# Tuning a minibinder against a Gcp-like protein

The starting design was a 66-residue minibinder with four strands, and it had no well-defined position on its target, a Gcp-like domain-containing protein from Candidatus Magasanikbacteria. All structures and binding outcomes here came from computational prediction, and none was measured in an assay.

Target sequence: MYIAIDTGENERIVFRFFSGKDWQRFEYPYQNEDALLVGLNELLKQHQAKLADITGLAVRVGKGRFTATRVAITMANTLAFALRIPVISYTESSPANLEKRLSETPSGQYAQAEYSAPASIGKK

Starting design: MYPYELDKRETEDKIRLSILYEIEDENGNTKYFLAVVERNKKTGDVELIGLRSVKKEDAEKLLKKQ

Predicted starting complex, target first:
Amino acid sequence: MYIAIDTGENERIVFRFFSGKDWQRFEYPYQNEDALLVGLNELLKQHQAKLADITGLAVRVGKGRFTATRVAITMANTLAFALRIPVISYTESSPANLEKRLSETPSGQYAQAEYSAPASIGKK
Amino acid sequence: MYPYELDKRETEDKIRLSILYEIEDENGNTKYFLAVVERNKKTGDVELIGLRSVKKEDAEKLLKKQ
Repeated sequence: MYIAIDTGENERIVFRFFSGKDWQRFEYPYQNEDALLVGLNELLKQHQAKLADITGLAVRVGKGRFTATRVAITMANTLAFALRIPVISYTESSPANLEKRLSETPSGQYAQAEYSAPASIGKK
Repeated sequence: MYPYELDKRETEDKIRLSILYEIEDENGNTKYFLAVVERNKKTGDVELIGLRSVKKEDAEKLLKKQ
């Protein structure tokens, strides 16, 4: 399944997940950064899934608090590394087309906060 | 958001990886987060054991141990 993480609102984390048909929405209260890990685990539990069942991750950037977004990126990149799955960033409020982007993204690339180095510098 | 691989421990059944992330907040202050993940080599199961903030002083000590 694919999971998209949206920390664009201060009061809640919006998770979205895709199991082959449609994106479904799951909200979890955001009190602190622990809510990202706890909320993800609750989503997986409610759908009888494990972390290993995740095949791609997306993290919304460019909205909401910098710290919450960066912790979400940290969690997603760590999981992508451990699971050997793709991870991407996106700016849109809707998860439309993320499943296509994820299916086309190789593993080993990682999401970054807002700005990379100038255009002449790639990853690393 | 710069990842530092601090430690990798491998047994017959499991790999445990500790990664320290360096992140800047909206005010330009540096924050550190420690992620610990463990993978079961036999089942492919992954567990995110911890994700927590780390004080700058402690993060610097962890980096110097490398």

Each variant was compared with the baseline, meaning the best design up to that point. Replacements always refer to the binder.

## The binder's strands and loops

The bottom line on Y4→H + L48→I was that predicted binding was unaffected. The first strand exchanged one ring for a smaller, more polar one, and the fourth exchanged leucine for its isomer. The binder had no reliable placement before or after, so neither position could be tied to a target partner.

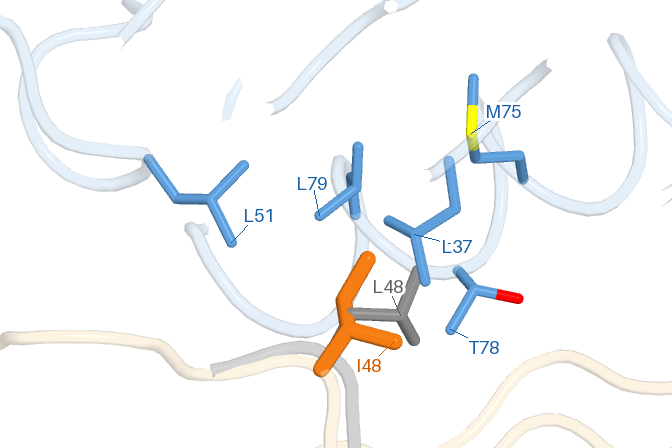
L48→I near target L37, M75, T78 and L79, with the old side chain gray, the new one orange and target residues blue. In every panel, a dashed line is a polar contact in that particular model; the description keeps to bonds found in a majority of the models.

Given I19→K + L48→F, the model expected unaltered binding. Lysine put a positive charge on the second strand, while phenylalanine added bulk to the fourth. The placement stayed uncertain. A tie between two designs that both lack a pose says little about what a formed interface would tolerate.

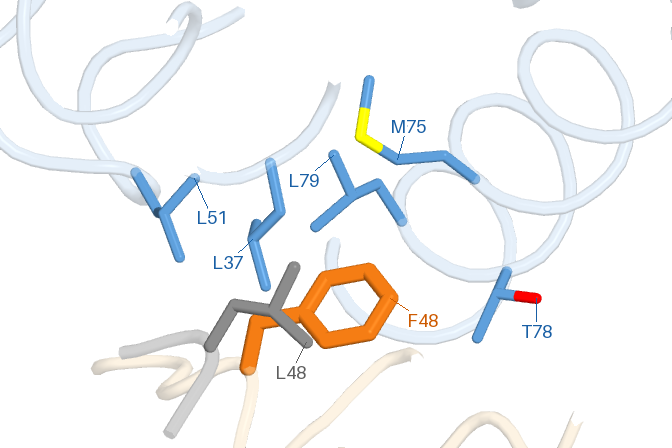
L48→F with target L37, L51, M75, T78 and L79.

The variant E26→D + E47→L was classified as neutral for predicted affinity. It shortened an acidic loop residue and made a fourth-strand position hydrophobic. Again, no dependable contacts emerged.

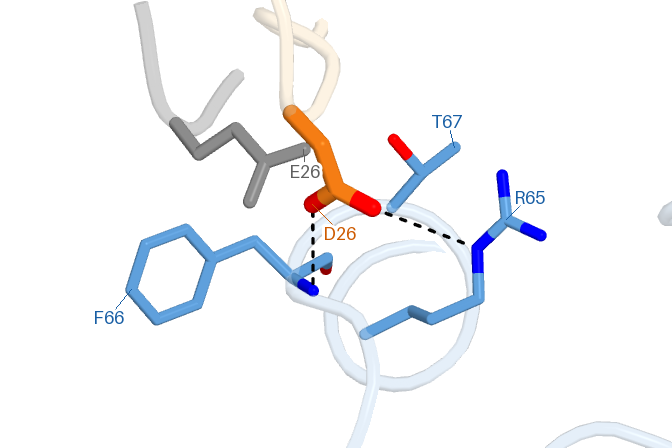
E26→D beside target R65, F66 and T67.

With M1→Q + R39→Q, the binder's modelled hold on the target was unchanged. Neutral amides replaced the hydrophobic N-terminal side chain and a positive charge on the third strand, but the binder still did not settle on a site.

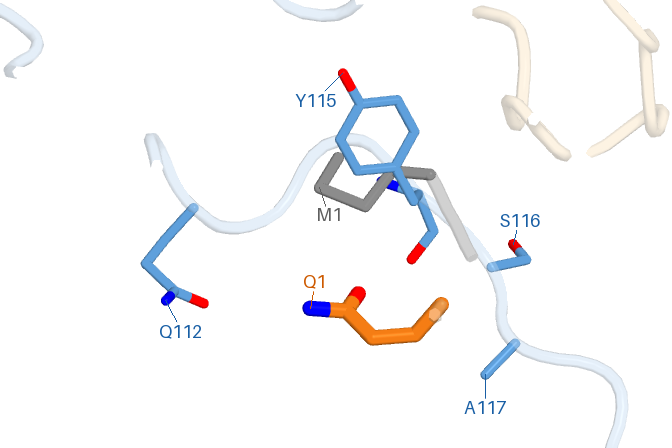
M1→Q near target Q112, Y115, S116 and A117, with the old binder laid onto the new pose.

For E24→M, the upshot was no change in predicted binding. The second-strand glutamate had had no identifiable partner, and the methionine only grazed target F66 and R70. Such a glancing touch probably buried too little surface to matter.

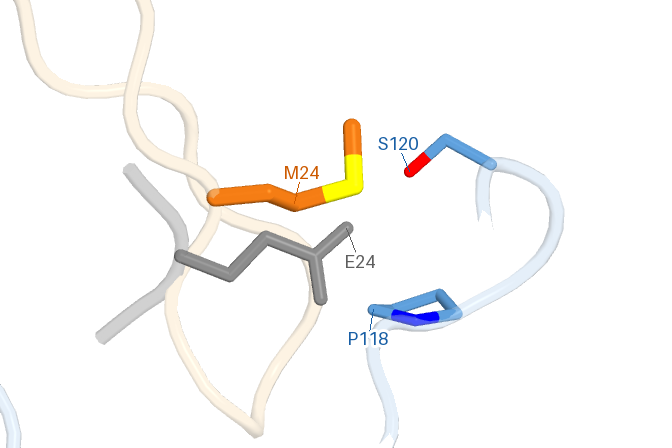
E24→M with target P118 and S120.

Given Y21→K + F33→Q, the model expected diminished binding. Aromatic rings on the second and third strands gave way to flexible, polar side chains. Neither design had a trustworthy pose, so contacts could not explain the decline, although removing flat hydrophobic surface may have contributed. The starting design remained the baseline.

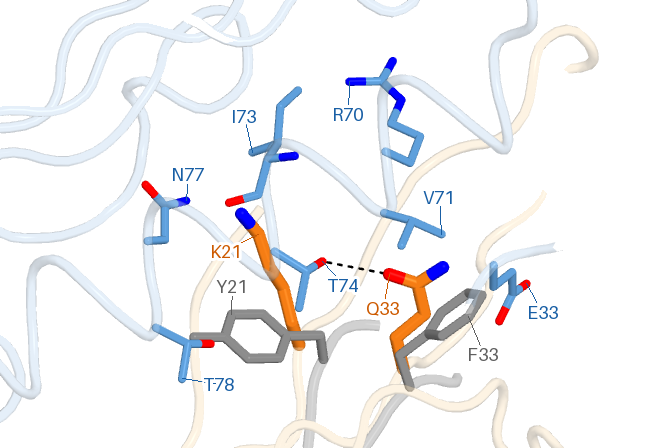
Y21→K + F33→Q with target E33, R70, V71, I73, T74, N77 and T78.

I19→V fell into the affinity-neutral class in the prediction. Valine kept isoleucine's branching next to the backbone while shedding one carbon, and the binder's placement remained unresolved.

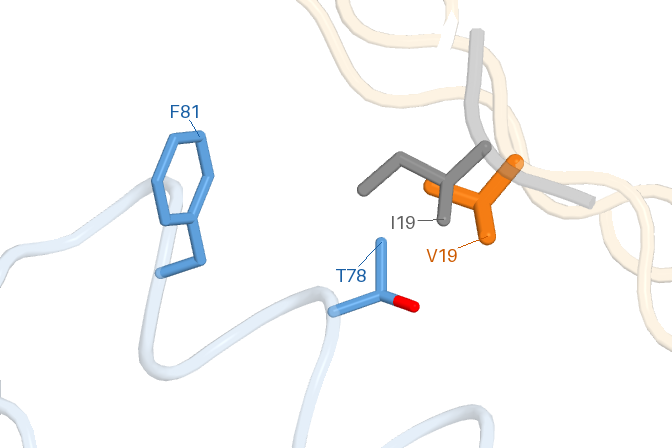
I19→V near target T78 and F81.

## Around target T78 and the C-terminal tail

With P3→M + I19→L, the modelled hold tightened, and the binder acquired a defined pose. Binder M3, on the first strand, lay against target F81 and I121 and formed backbone-to-backbone hydrogen bonds with target S120 and G122. Binder L19 rested on target T78.

Proline lacks a backbone NH, so replacing it may have allowed strand-like pairing with the target's tail while adding a hydrophobic side chain. Leucine branches farther from the backbone than isoleucine or valine and is uncharged, unlike lysine, which may have suited T78. Neither replacement was tested alone, so the credit belonged to the pair. Both entered the baseline.

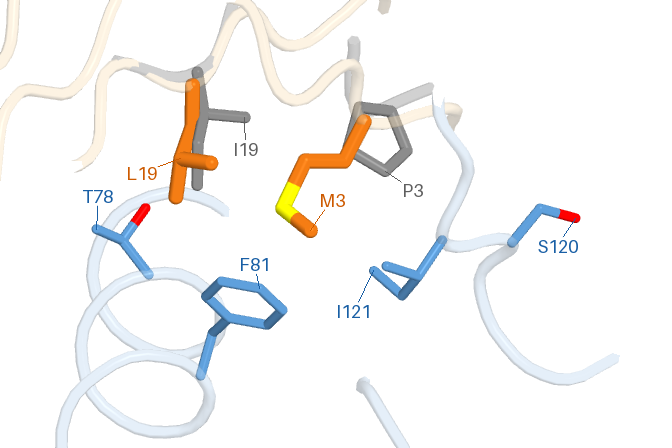
P3→M + I19→L with target T78, F81, S120 and I121.

The verdict on Q66→H was that computed binding was unaffected. The binder's last residue had only brushed target K124, and histidine found no lasting partner. There was apparently little to lose at this position, and the baseline kept its glutamine.

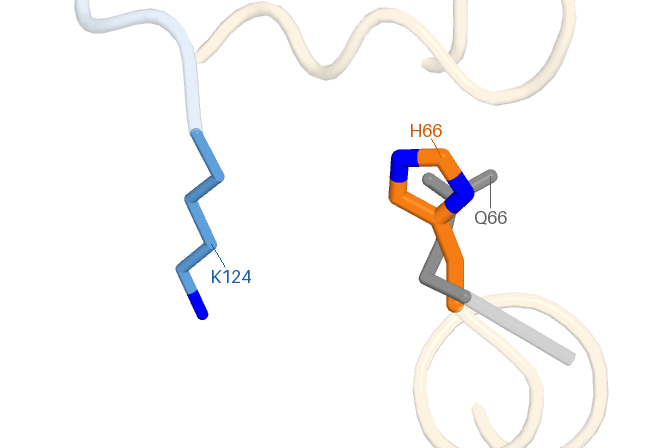
Q66→H beside target K124.

Given L48→M, the model expected improved binding. On the fourth strand, leucine had already nestled against target L37, M75 and L79. Methionine kept those partners and also reached target T78. Its longer, unbranched chain plausibly adapted better to this mostly hydrophobic patch between helices.

Isoleucine and phenylalanine had been tried here only alongside other replacements and before the binder had a pose, so they offered no direct comparison. M48 was carried forward.

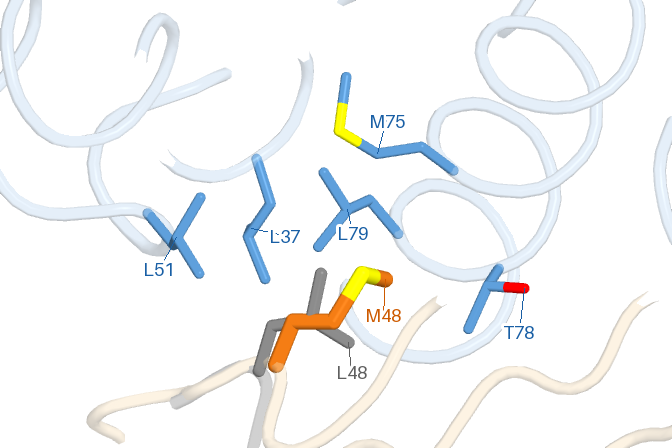
L48→M among target L37, L51, M75, T78 and L79.

## The helical face and its borders

The variant E22→V + R52→M was classed as strongly affinity-reducing in the model. Position 22, on the second strand, had no persistent target contact with either side chain. On the fourth strand, R52 had lightly touched target E33, and methionine did not.

The larger changes appeared elsewhere: binder Y21 lost its packing against target N77, binder F33 against target R70, and binder L51 against target V71. The replaced residues' own contacts hardly explained this. Removing both charges may have disturbed the sheet or how it sat, and the variant was dropped.

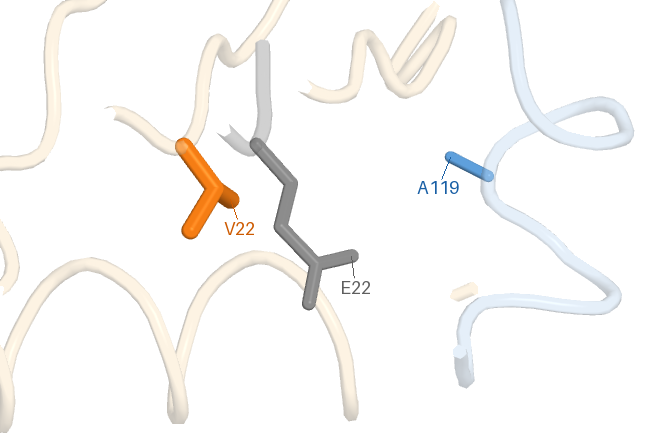
E22→V with target A119.

With M1→F + L51→Y, the predicted hold loosened. Binder M1 had lain against target I73, and phenylalanine extended that contact to target R70, T74 and A119. On the fourth strand, binder L51 had packed against target V71, T74 and M75. Tyrosine packed against target L37, V71 and M75, and hydrogen-bonded to T74 and to the backbone of V71 and M75.

Other residues shifted too. Binder Y21 gained a hydrogen bond to the target T74 backbone but left N77, binder F33 traded target R70 for E33, and binder M3 left target F81. Binder R39 also came close to the like-charged target R84. The larger rings may have won local contacts at the expense of the overall fit, and neither was kept.

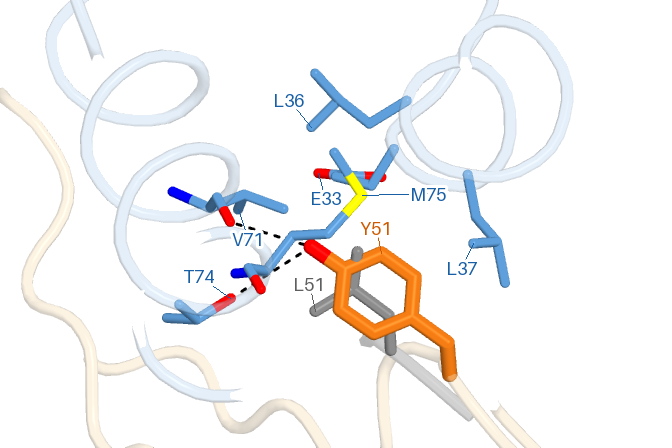
L51→Y with target E33, L36, L37, V71, T74 and M75.

The bottom line on K31→L + D45→T was far poorer predicted binding. Binder K31, on the third strand, had leaned on target F66. Binder D45, on the fourth, had packed against target K50 and formed a salt bridge with it. After the replacements, the binder no longer had a reliable pose. Threonine cannot supply that negative charge, which made the lost bridge a plausible cause, but leucine's share could not be separated out. The baseline stood.

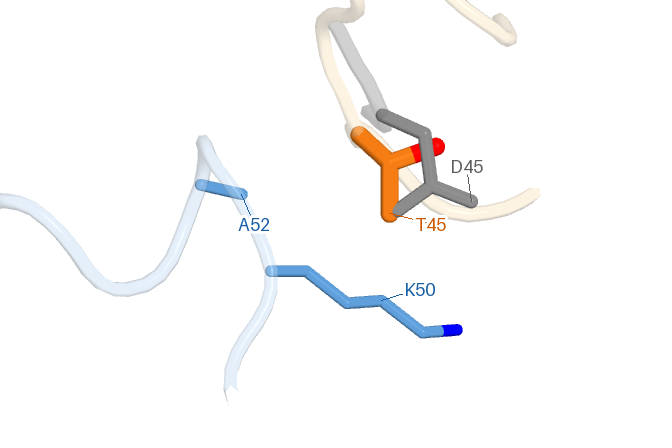
D45→T near target K50 and A52.

Given E24→I + L51→Q, the model expected greatly diminished binding. Binder position 24 merely exchanged a faint contact with target F66 for one with Y115. Glutamine at binder position 51 still lay against target V71 and M75, and it hydrogen-bonded to T74 and the M75 backbone.

As with tyrosine, new hydrogen bonds at position 51 came with a poorer result. Burying a polar group means stripping away its water, which may have cost more than these bonds repaid. Both variants carried a second replacement, so this remained an inference. Leucine stayed.

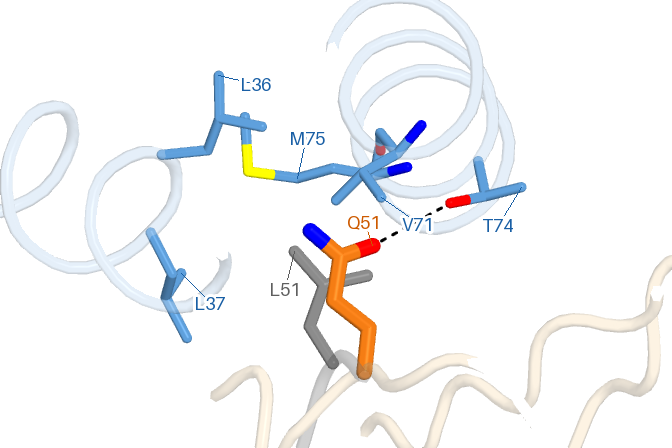
L51→Q with target L36, L37, V71, T74 and M75.

## Around target R70 and I73

M1→E was classified as sharply reducing predicted affinity. Methionine's packing against target I73 disappeared, and glutamate only skimmed target R70 and A113. Binder Y21 also lost contact with target N77. The acid formed no salt bridge despite the nearby arginine, so it seemed to give up a hydrophobic contact for little return. The earlier tie with glutamine here had come before there was a defined pose to disrupt. M1 was retained.

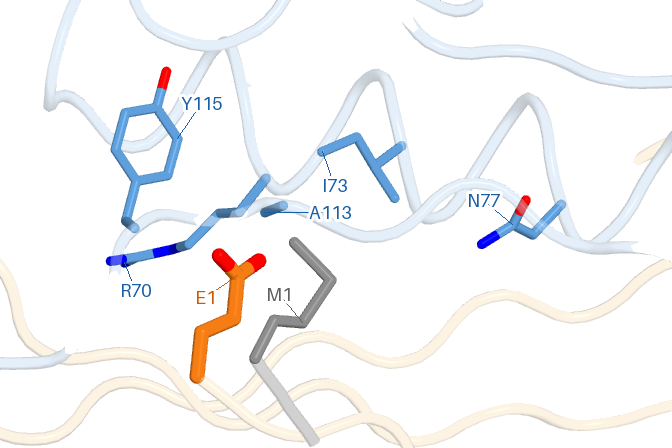
M1→E with target R70, I73, N77, A113 and Y115.

With K31→E + Q66→R, the modelled hold tightened greatly. Where binder K31 had lain against target F66, glutamate formed a salt bridge with target R70. Position 66 had no lasting target contact before or after. The pose shifted: binder E24 gained a backbone hydrogen bond to target Y115, binder E26 packed against that same tyrosine, and binder M1 left target I73.

Reversing the charge at position 31 was the likelier explanation, since it gave R70 a complementary partner, which neither lysine nor leucine could do. No variant isolated it, however, so an indirect effect of R66 remained possible. Both replacements were kept.

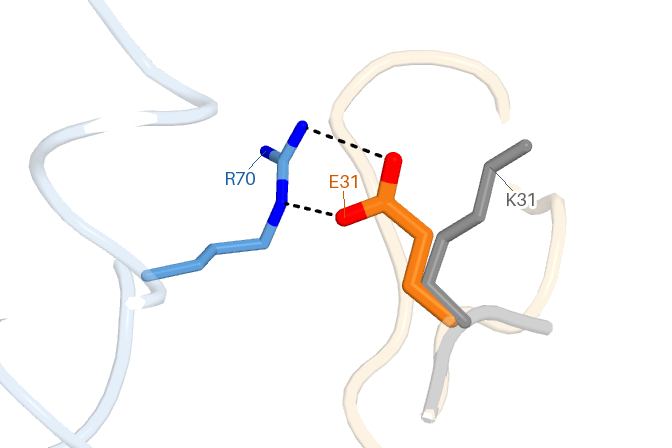
K31→E with target R70, with the old binder laid onto the new pose.

## What the target wants from a binder

The best design overall carried P3→M + I19→L + K31→E + L48→M + Q66→R. It was predicted to bind far better than the starting design, through a confidently modelled interface.

Final design: MYMYELDKRETEDKIRLSLLYEIEDENGNTEYFLAVVERNKKTGDVEMIGLRSVKKEDAEKLLKKR

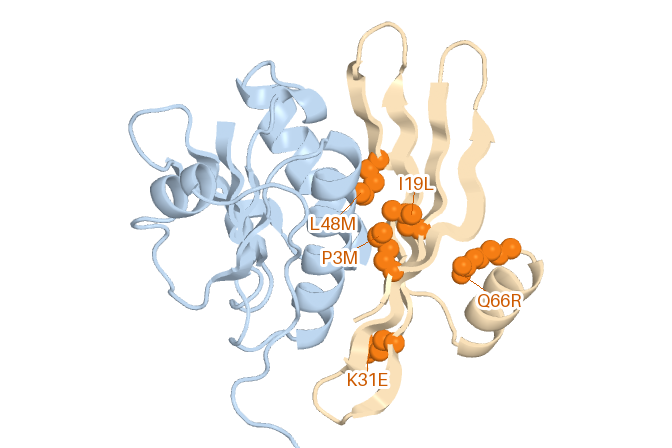
The whole final complex, with the target pale blue, the binder pale orange and side chains that differ from the start as orange spheres.

The predictions favored a largely hydrophobic sheet laid across the target helix running from R70 to L83. Binder M3 and L17 covered target F81, while binder L19, A35 and V37 gathered around target T78. Binder V46 met target L51 and L83. Flexible M48 fitted against target L37, M75, T78 and L79, and nonpolar binder L51 covered target V71, T74 and M75. Aromatics sat alongside them: binder F33 on target R70, V71 and T74, and binder Y21 on target T74 and N77, with hydrogen bonds to T78.

At the borders, the predictions favored acids placed to pair with the target's basic residues: binder E26 and E31 with target R70, and binder D45 with target K50. Hydrogen bonds from binder S53 to target E33, and a backbone hydrogen bond between binder E24 and target Y115, secured the edges.

The predictions argued against an acid at binder position 1. Less directly, because the replacements came in pairs, they disfavored proline at 3, polar or bulky groups at 51, and the loss of the rings at 21 and 33 or the charges at 22, 45 and 52. Extra contacts at a single position did not guarantee better predicted binding, which appeared to depend on keeping the whole sheet seated.